# Interface swaps in an antibody Fv designed against a Propionispira DUF1883 protein

Target, a DUF1883 domain-containing protein from Propionispira: MNFIKYDLGPVAGGNKVRVTLDIQANVMLMDRMNFSLYNDSLAFKYFGGYYKNSPVTIDVPDTDHWYVIIDLGGAAGPVKTTCSVIS

Starting Fv: VH: QVQLQQSGGGSVKPGGSLKLSCSASGFNIKDSHLSWVRQTPEKRLEWVASMLPYGDTLYPDTVKGRFTISRDTVKNIVYLQMSSLRSEDTAMYYCVRYRGAYRYWGQGTTVTVSS VL: DVLLTQTPLSLPVSLGEQASISCRSSQSLFQFFYFHNLEWYLQKPGQSPKLLIYKASNRASGVPDRFSGSGSGTDFTLKISRVEAEDLGIYYCFQHGFTWNTFGGGTKLEIK

Backbone model:
Amino acid sequence: MNFIKYDLGPVAGGNKVRVTLDIQANVMLMDRMNFSLYNDSLAFKYFGGYYKNSPVTIDVPDTDHWYVIIDLGGAAGPVKTTCSVIS
Amino acid sequence: QVQLQQSGGGSVKPGGSLKLSCSASGFNIKDSHLSWVRQTPEKRLEWVASMLPYGDTLYPDTVKGRFTISRDTVKNIVYLQMSSLRSEDTAMYYCVRYRGAYRYWGQGTTVTVSS
Amino acid sequence: DVLLTQTPLSLPVSLGEQASISCRSSQSLFQFFYFHNLEWYLQKPGQSPKLLIYKASNRASGVPDRFSGSGSGTDFTLKISRVEAEDLGIYYCFQHGFTWNTFGGGTKLEIK
């Protein structure tokens, strides 16, 4: 699959994730199980969606091991992204 | 290369029990996404058990409480324990591994439940 | 639970003809842009099912380009542009949900 992954490790609920993009993309926050389902091309649950503007902020709902996935929908080319956990 | 080799099928009377085995090679079943799917004599395919990454299990209501998926990560084998078997459980049983864009199916094992 | 309805149940074709198989879901299979949780399998006589299409429109590795998947939401189609003898068998659509997995009833592709 063609996507950008940020493995955030343990993140406490109540924090936020801030993502910057230079193009429109799907930006999705998911736990370990749902990342495995996404990666296996199966149904999965996530927070976030399709974003046209940067920066993107997503609330972390629970303390867990979290991933941020940026899915370009098959688009190619150089993409500059950042991802950080903020409180 | 990924292979799933199945064994443990056979004939059993209603109410009986049977344990199916699926021996994996070419990958480690630890944290793998695995399932059991059966094919009835009418050629319908039915999902009957899953083991998700990290150990969670799922079952349809038709087999919940009677079937248990489990694994032995040392021997690299996934199992389906079937109990309280009924005639409608008669089918070819397949083990399946999900990885990325690949779906790996075992060769199938026949289970026949009849008086 | 999610029901998948395939039509037709039996599809006789001549070699070289186009074949088209429909799968309708009782619920939307949309996940996000470019991702529908719908797969197509072919089971040839005496074999295990083999994946043809995943995410509704992506060909699996080694699948000839005469096979194509399309559709969205609840309505999906598998097309074979020119049927060959090795394409005979039973075709199934499949969805993997959050707590429930479902196969369609199957479509038998056979030569007239």

The site spans a helical stretch of the target from Arg32 to Asp40, the loop from Ser41 to Tyr46, and a patch that includes Asn26, Tyr50, Asp71 and Gly73. Binder residues carry a VH or VL prefix and are numbered sequentially along each chain; unprefixed residues belong to the target. All structures and binding effects are computed, not measured.

## CDR-H3 and the light-chain loops

The first candidate swaps VH Gly100 to Thr and VH Arg103 to Ile, which sharply lowers predicted affinity. In the starting Fv, the glycine backbone hydrogen-bonds to Asp40, and the arginine bonds to the Asp40 backbone. The candidate cannot be placed reliably on the target. Isoleucine cannot supply the arginine's bond, and threonine may strain the loop, but their effects are not separated.

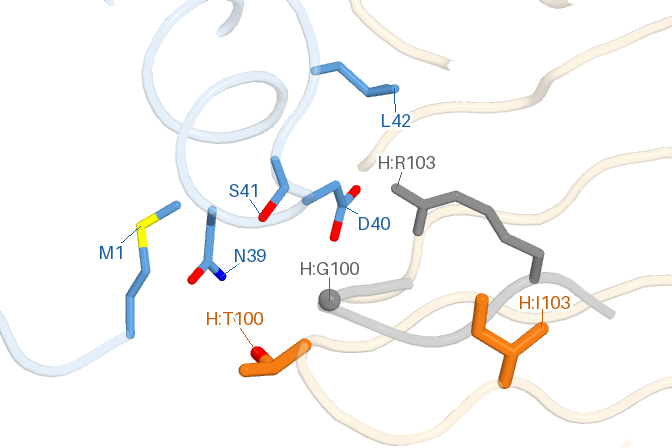
VH Gly100 to Thr and VH Arg103 to Ile near Asp40, Ser41 and Leu42, with old side chains gray, new ones orange and target residues blue. Throughout, dashed lines are the polar contacts of just the one model drawn; some don't hold up in repeat predictions, and the text doesn't count them.

Carrying VH Arg99 to Glu and VL Phe33 to Leu, the binder is essentially unchanged in predicted binding. VH residue 99 only grazes Asp40 with either charge. The leucine rests on Asn26, whereas the phenylalanine lies against Tyr50. Nearby, VL Tyr34 gains a hydrogen bond to Asp71 while VL Gln31 loses its bond to Tyr46, possibly an even trade.

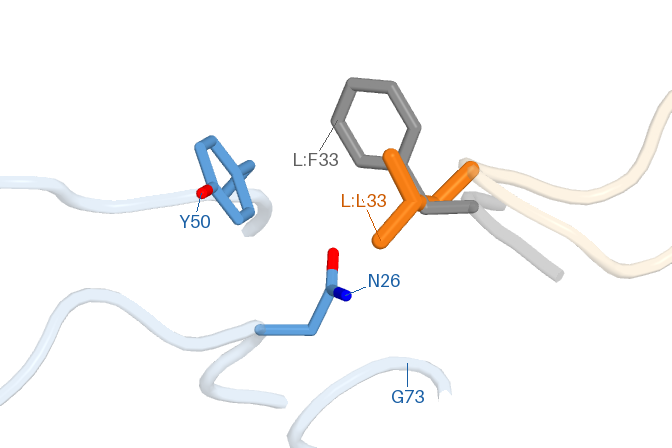
VL Phe33 to Leu, with Asn26, Tyr50 and Gly73.

Swapping VL Asn37 to Phe and VL His96 to Tyr appears highly detrimental to modelled binding. The original residues sit against Ala43 and Leu42, respectively, and the candidate has no dependable bound structure. The larger rings may together crowd this target loop.

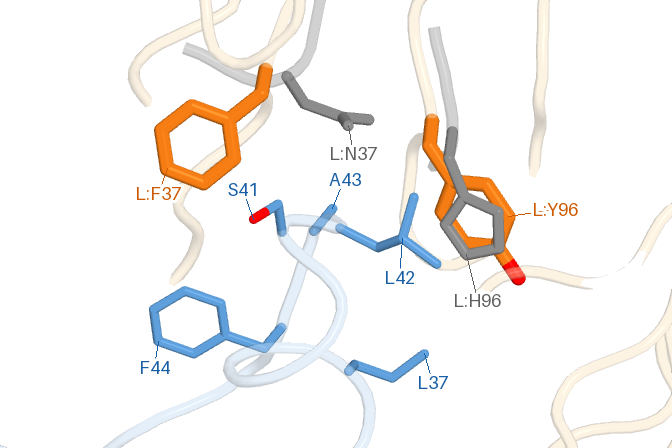
VL Asn37 to Phe and VL His96 to Tyr beside Leu42, Ala43 and Phe44.

## The helix and its adjoining loop

Changing VH His33 to Phe and VL Asn37 to Leu keeps predicted affinity about the same. The phenylalanine, in CDR-H1, retains Leu42 and adds Leu37, while the leucine stays on Ala43. A salt bridge also forms between VH Arg99 and Asp40. These additions bring no net benefit, and the starting Fv remains the working design.

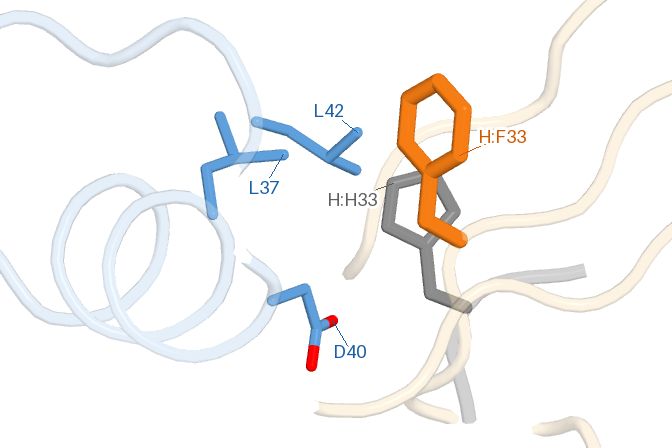
VH His33 to Phe, with Leu37, Asp40 and Leu42.

With VH Pro53 to Tyr and VH Arg99 to Tyr, the binder is improved in predicted binding, and both swaps enter the working design. The proline in CDR-H2 touches only Ser36. Its replacement lies along Met33, Ser36, Leu37 and Asp40, hydrogen-bonding to Asp40 and the Ser36 backbone. VH Tyr99 remains marginal to Asp40, so better coverage of the helix is a plausible explanation, although neither swap is tested alone.

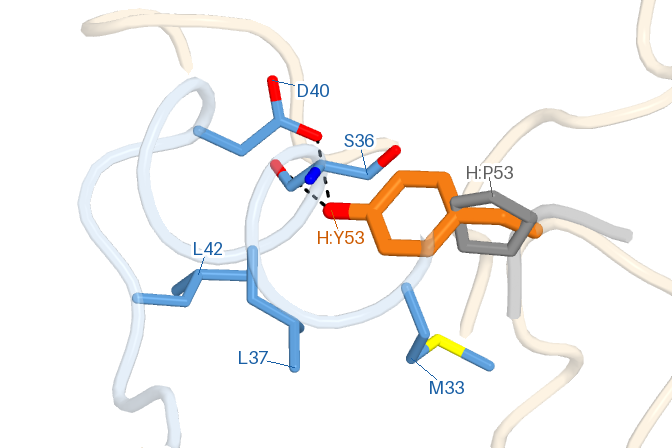
VH Pro53 to Tyr beside Met33, Ser36, Leu37 and Asp40.

The pairing of VH Tyr53 to Phe with VL Phe35 to Leu appears detrimental to computed binding. Without the hydroxyl, VH residue 53 loses its hydrogen bonds and touches only Ser36. The leucine in CDR-L1 gives up packing against Ser41, Leu42 and Phe44 and finds no lasting partner. Either loss could explain the decline.

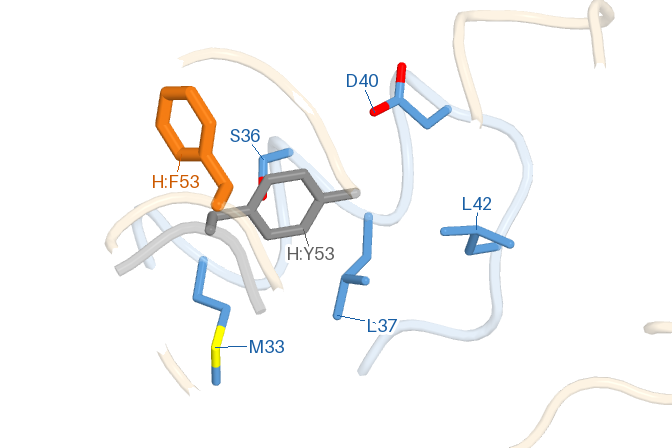
VH Tyr53 to Phe beside Met33, Ser36, Leu37 and Asp40.

Swapping VH Gly100 to Met and VL Asn37 to Leu leaves expected affinity about level, and neither is kept. The methionine preserves the bond to Asp40, which runs through the binder's backbone and evidently does not require glycine. The leucine again takes over the contact with Ala43.

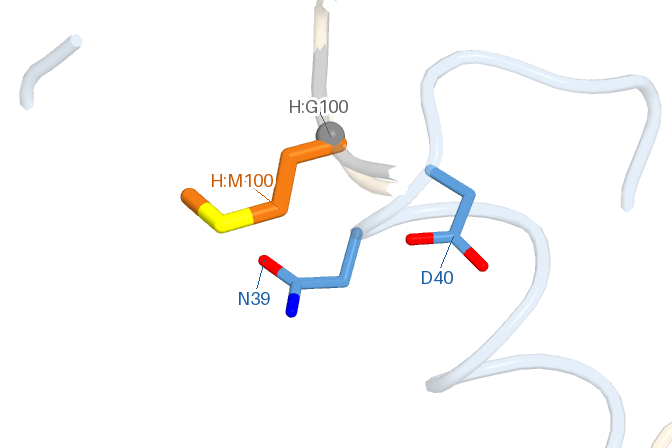
VH Gly100 to Met, with Asn39 and Asp40.

Carrying VH Tyr98 to Leu and VL Phe35 to Arg, the binder is severely impaired in predicted binding. The leucine still meets Leu42, but the arginine abandons the phenylalanine's packing and only brushes Met1 and Ser41. The Fv shifts on the target, and VH Tyr53 loses its bonds to Ser36 and Asp40. A charge may be poorly suited to the nonpolar surface of Leu42 and Phe44, though the smaller VH side chain could also contribute.

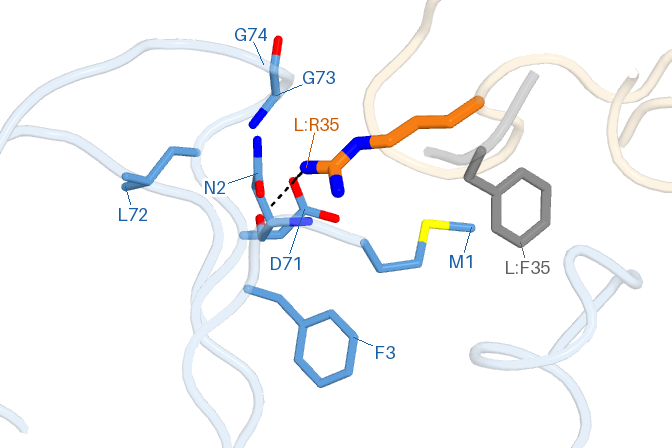
VL Phe35 to Arg near Met1, Asp71 and Gly73, with the old binder laid onto the new pose.

## The patch around Asp71 and Gly73

Combining VL Phe32 to Asn with VL Phe35 to Tyr appears beneficial to modelled binding, and both are carried forward. The asparagine keeps Asn26 and meets Tyr46, releasing Met28, Tyr38, Phe44 and Asp71. VL residue 35 moves from Ser41, Leu42 and Phe44 to lie against Asp71 and Gly73, hydrogen-bonding to Asp71. The swaps may cooperate, with the smaller residue making room for a hydroxyl to reach the carboxylate.

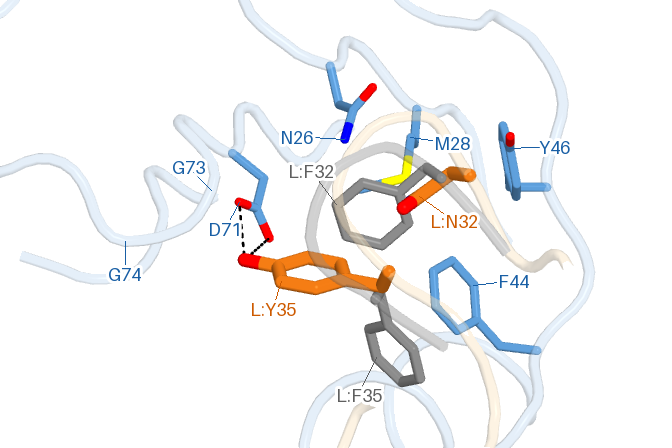
VL Phe32 to Asn and VL Phe35 to Tyr, with Asn26, Tyr46, Asp71 and Gly73.

The single swap of VL Asn58 to Tyr raises predicted affinity and joins the working design. The asparagine in CDR-L2 has no persistent target contact, whereas the tyrosine rests on Gly73 and hydrogen-bonds to its backbone. Glycine leaves its main chain accessible, which probably suits a long, flat side chain with a polar tip. Framework residue VL Tyr54 also gains contact with Met1.

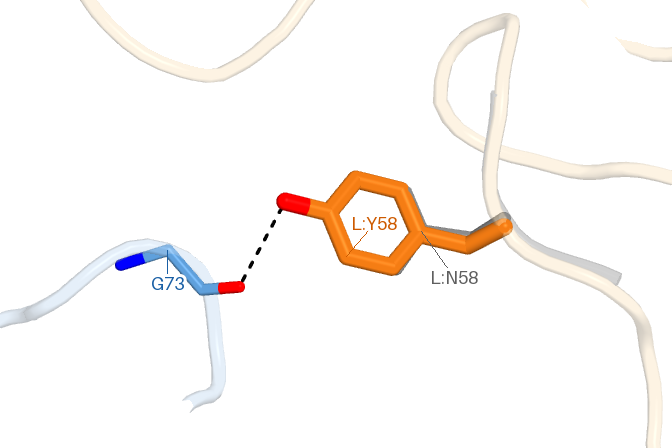
VL Asn58 to Tyr beside Gly73.

## CDR-H1 and CDR-H2

With VH His33 to Asn and VH Leu52 to Ile, predicted binding is about that of the working design, which stays as it is. The histidine by now hydrogen-bonds to Ser36 and Asp40, and asparagine preserves those bonds while its packing narrows to Leu42. VH residue 52 trades Met33 for Leu37, a similarly hydrophobic partner.

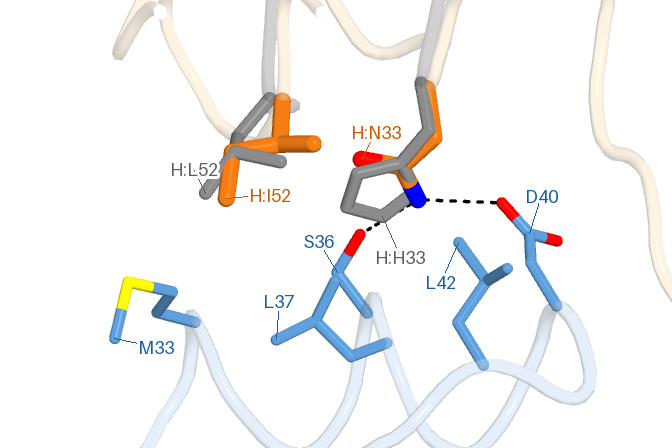
VH His33 to Asn and VH Leu52 to Ile, with Met33, Ser36, Leu37, Asp40 and Leu42.

## CDR-L1 and the CDR3 loops

Swapping VL Tyr34 to Ile and VL Gly97 to Lys appears strongly detrimental to computed binding. The isoleucine keeps Asn26 and Gly73 and adds Asp71, but loses Tyr50 and Leu72. VL Tyr58 also detaches from Gly73, and VL Tyr54 from Met1. The lysine, like the glycine, scarcely reaches Ala43, but it could disturb the shape of CDR-L3, so the cause remains open.

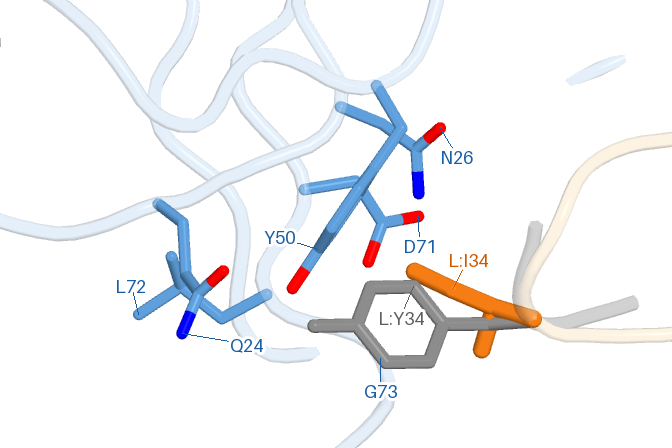
VL Tyr34 to Ile among Asn26, Tyr50, Asp71, Leu72 and Gly73.

Changing VL Phe33 to Tyr keeps predicted affinity roughly unchanged and is not adopted. Either ring lies against Tyr50, and the hydroxyl finds no new partner.

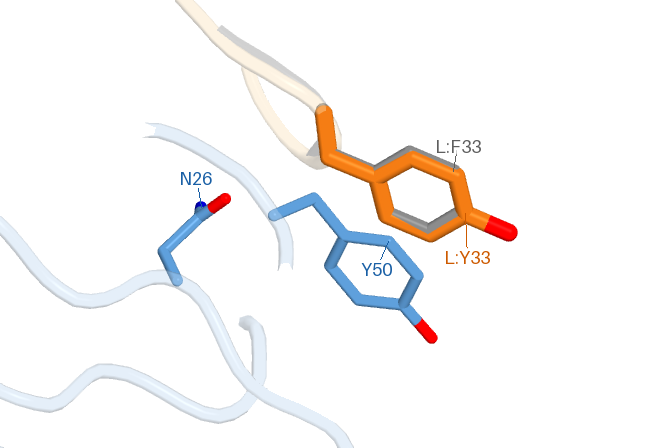
VL Phe33 to Tyr, with Asn26 and Tyr50.

Carrying VL Phe33 to Gly and VL Phe98 to Tyr, the binder is impaired in modelled binding. Glycine forfeits the Tyr50 contact. The tyrosine in CDR-L3 keeps Lys45 but leaves Ala43 and Phe44 for Asn34 and Leu37. Packing of VL Tyr35 and VL Tyr58 against Gly73 is also lost, and either swap may be responsible.

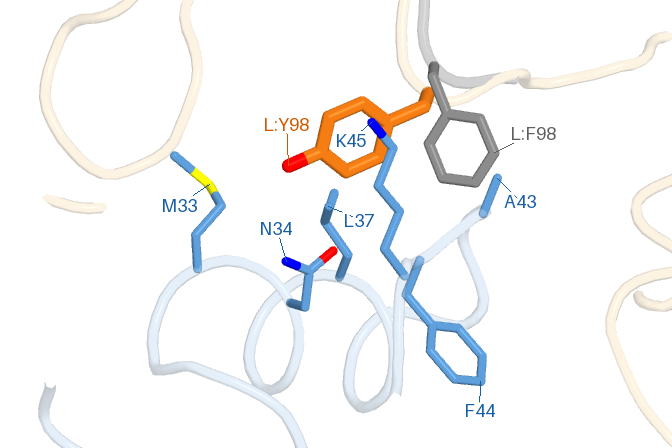
VL Phe98 to Tyr, with Asn34, Leu37, Ala43, Phe44 and Lys45.

On its own, VH Arg103 to Leu appears highly detrimental to predicted binding. The arginine hydrogen-bonds to the backbone of Asp40 and Ser41, and without it no reliable complex emerges. Leucine has no side-chain donor, which suggests that these bonds anchor the Fv. The same loss could account for the first candidate's result.

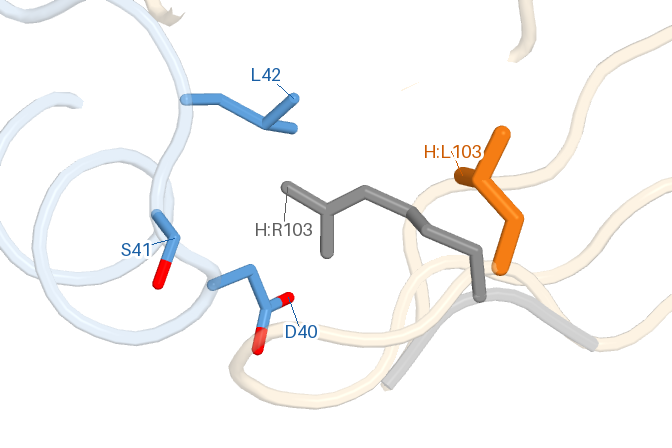
VH Arg103 to Leu near Asp40, Ser41 and Leu42, with the candidate laid onto the earlier design's pose.

Swapping VL Phe33 to Leu, this time alone, lowers predicted affinity. The leucine still touches Tyr50, but VL Tyr35 and VL Tyr58 no longer pack against Gly73, and VL Tyr54 leaves Met1. A ring here may help position those neighbours. The earlier, neutral candidate with this leucine lacks VL Tyr35 and VL Tyr58 and carries a second swap, so the cost seems to depend on context.

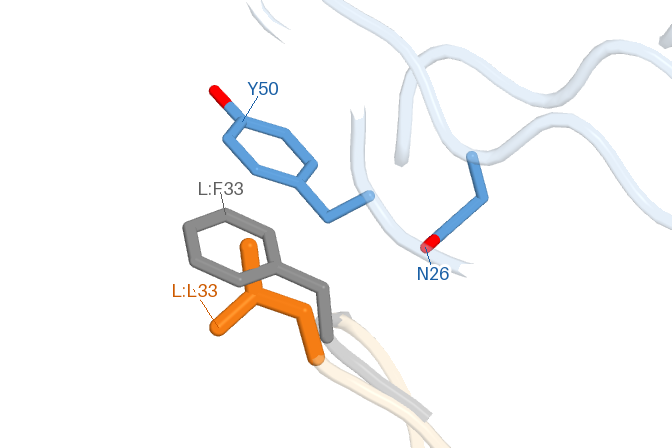
VL Phe33 to Leu, with Asn26 and Tyr50.

## The whole interface

The best design carries VH Pro53 to Tyr, VH Arg99 to Tyr, VL Phe32 to Asn, VL Phe35 to Tyr and VL Asn58 to Tyr. It is predicted to bind far better than the starting Fv.

Final Fv: VH: QVQLQQSGGGSVKPGGSLKLSCSASGFNIKDSHLSWVRQTPEKRLEWVASMLYYGDTLYPDTVKGRFTISRDTVKNIVYLQMSSLRSEDTAMYYCVRYYGAYRYWGQGTTVTVSS VL: DVLLTQTPLSLPVSLGEQASISCRSSQSLFQNFYYHNLEWYLQKPGQSPKLLIYKASYRASGVPDRFSGSGSGTDFTLKISRVEAEDLGIYYCFQHGFTWNTFGGGTKLEIK

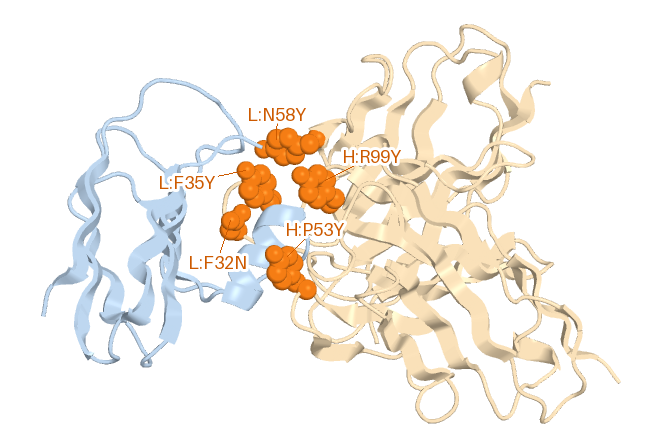
The final complex, with the target pale blue, the binder pale orange and side chains that differ from the start as orange spheres.

Along the helix, the predictions favor hydrogen-bonding side chains, above all arginine at VH 103 for the backbone of Asp40 and Ser41. They also favor tyrosine at VH 53, though that evidence comes from paired swaps. In the final model this tyrosine touches only Ser36, and VH His33 supplies the bonds to Ser36 and Asp40.

On the light-chain side, the predictions favor tyrosine at VL 58 for Gly73, and tyrosine at VL 35 for Asp71 together with asparagine at VL 32. VL 33 does best with an aromatic ring against Tyr50, and paired swaps support keeping VL Tyr34 and VL Phe98. VH 33, VH 52, VH 99, VH 100 and VL 37 each tolerate some change.

The predictions argue against aliphatic replacements for VH Arg103 and against removing the rings at VL 33 to 35. They also disfavor the combinations that put larger rings at VL 37 and VL 96, or a positive charge at VL 35 or VL 97, beside the loop from Leu42 to Phe44.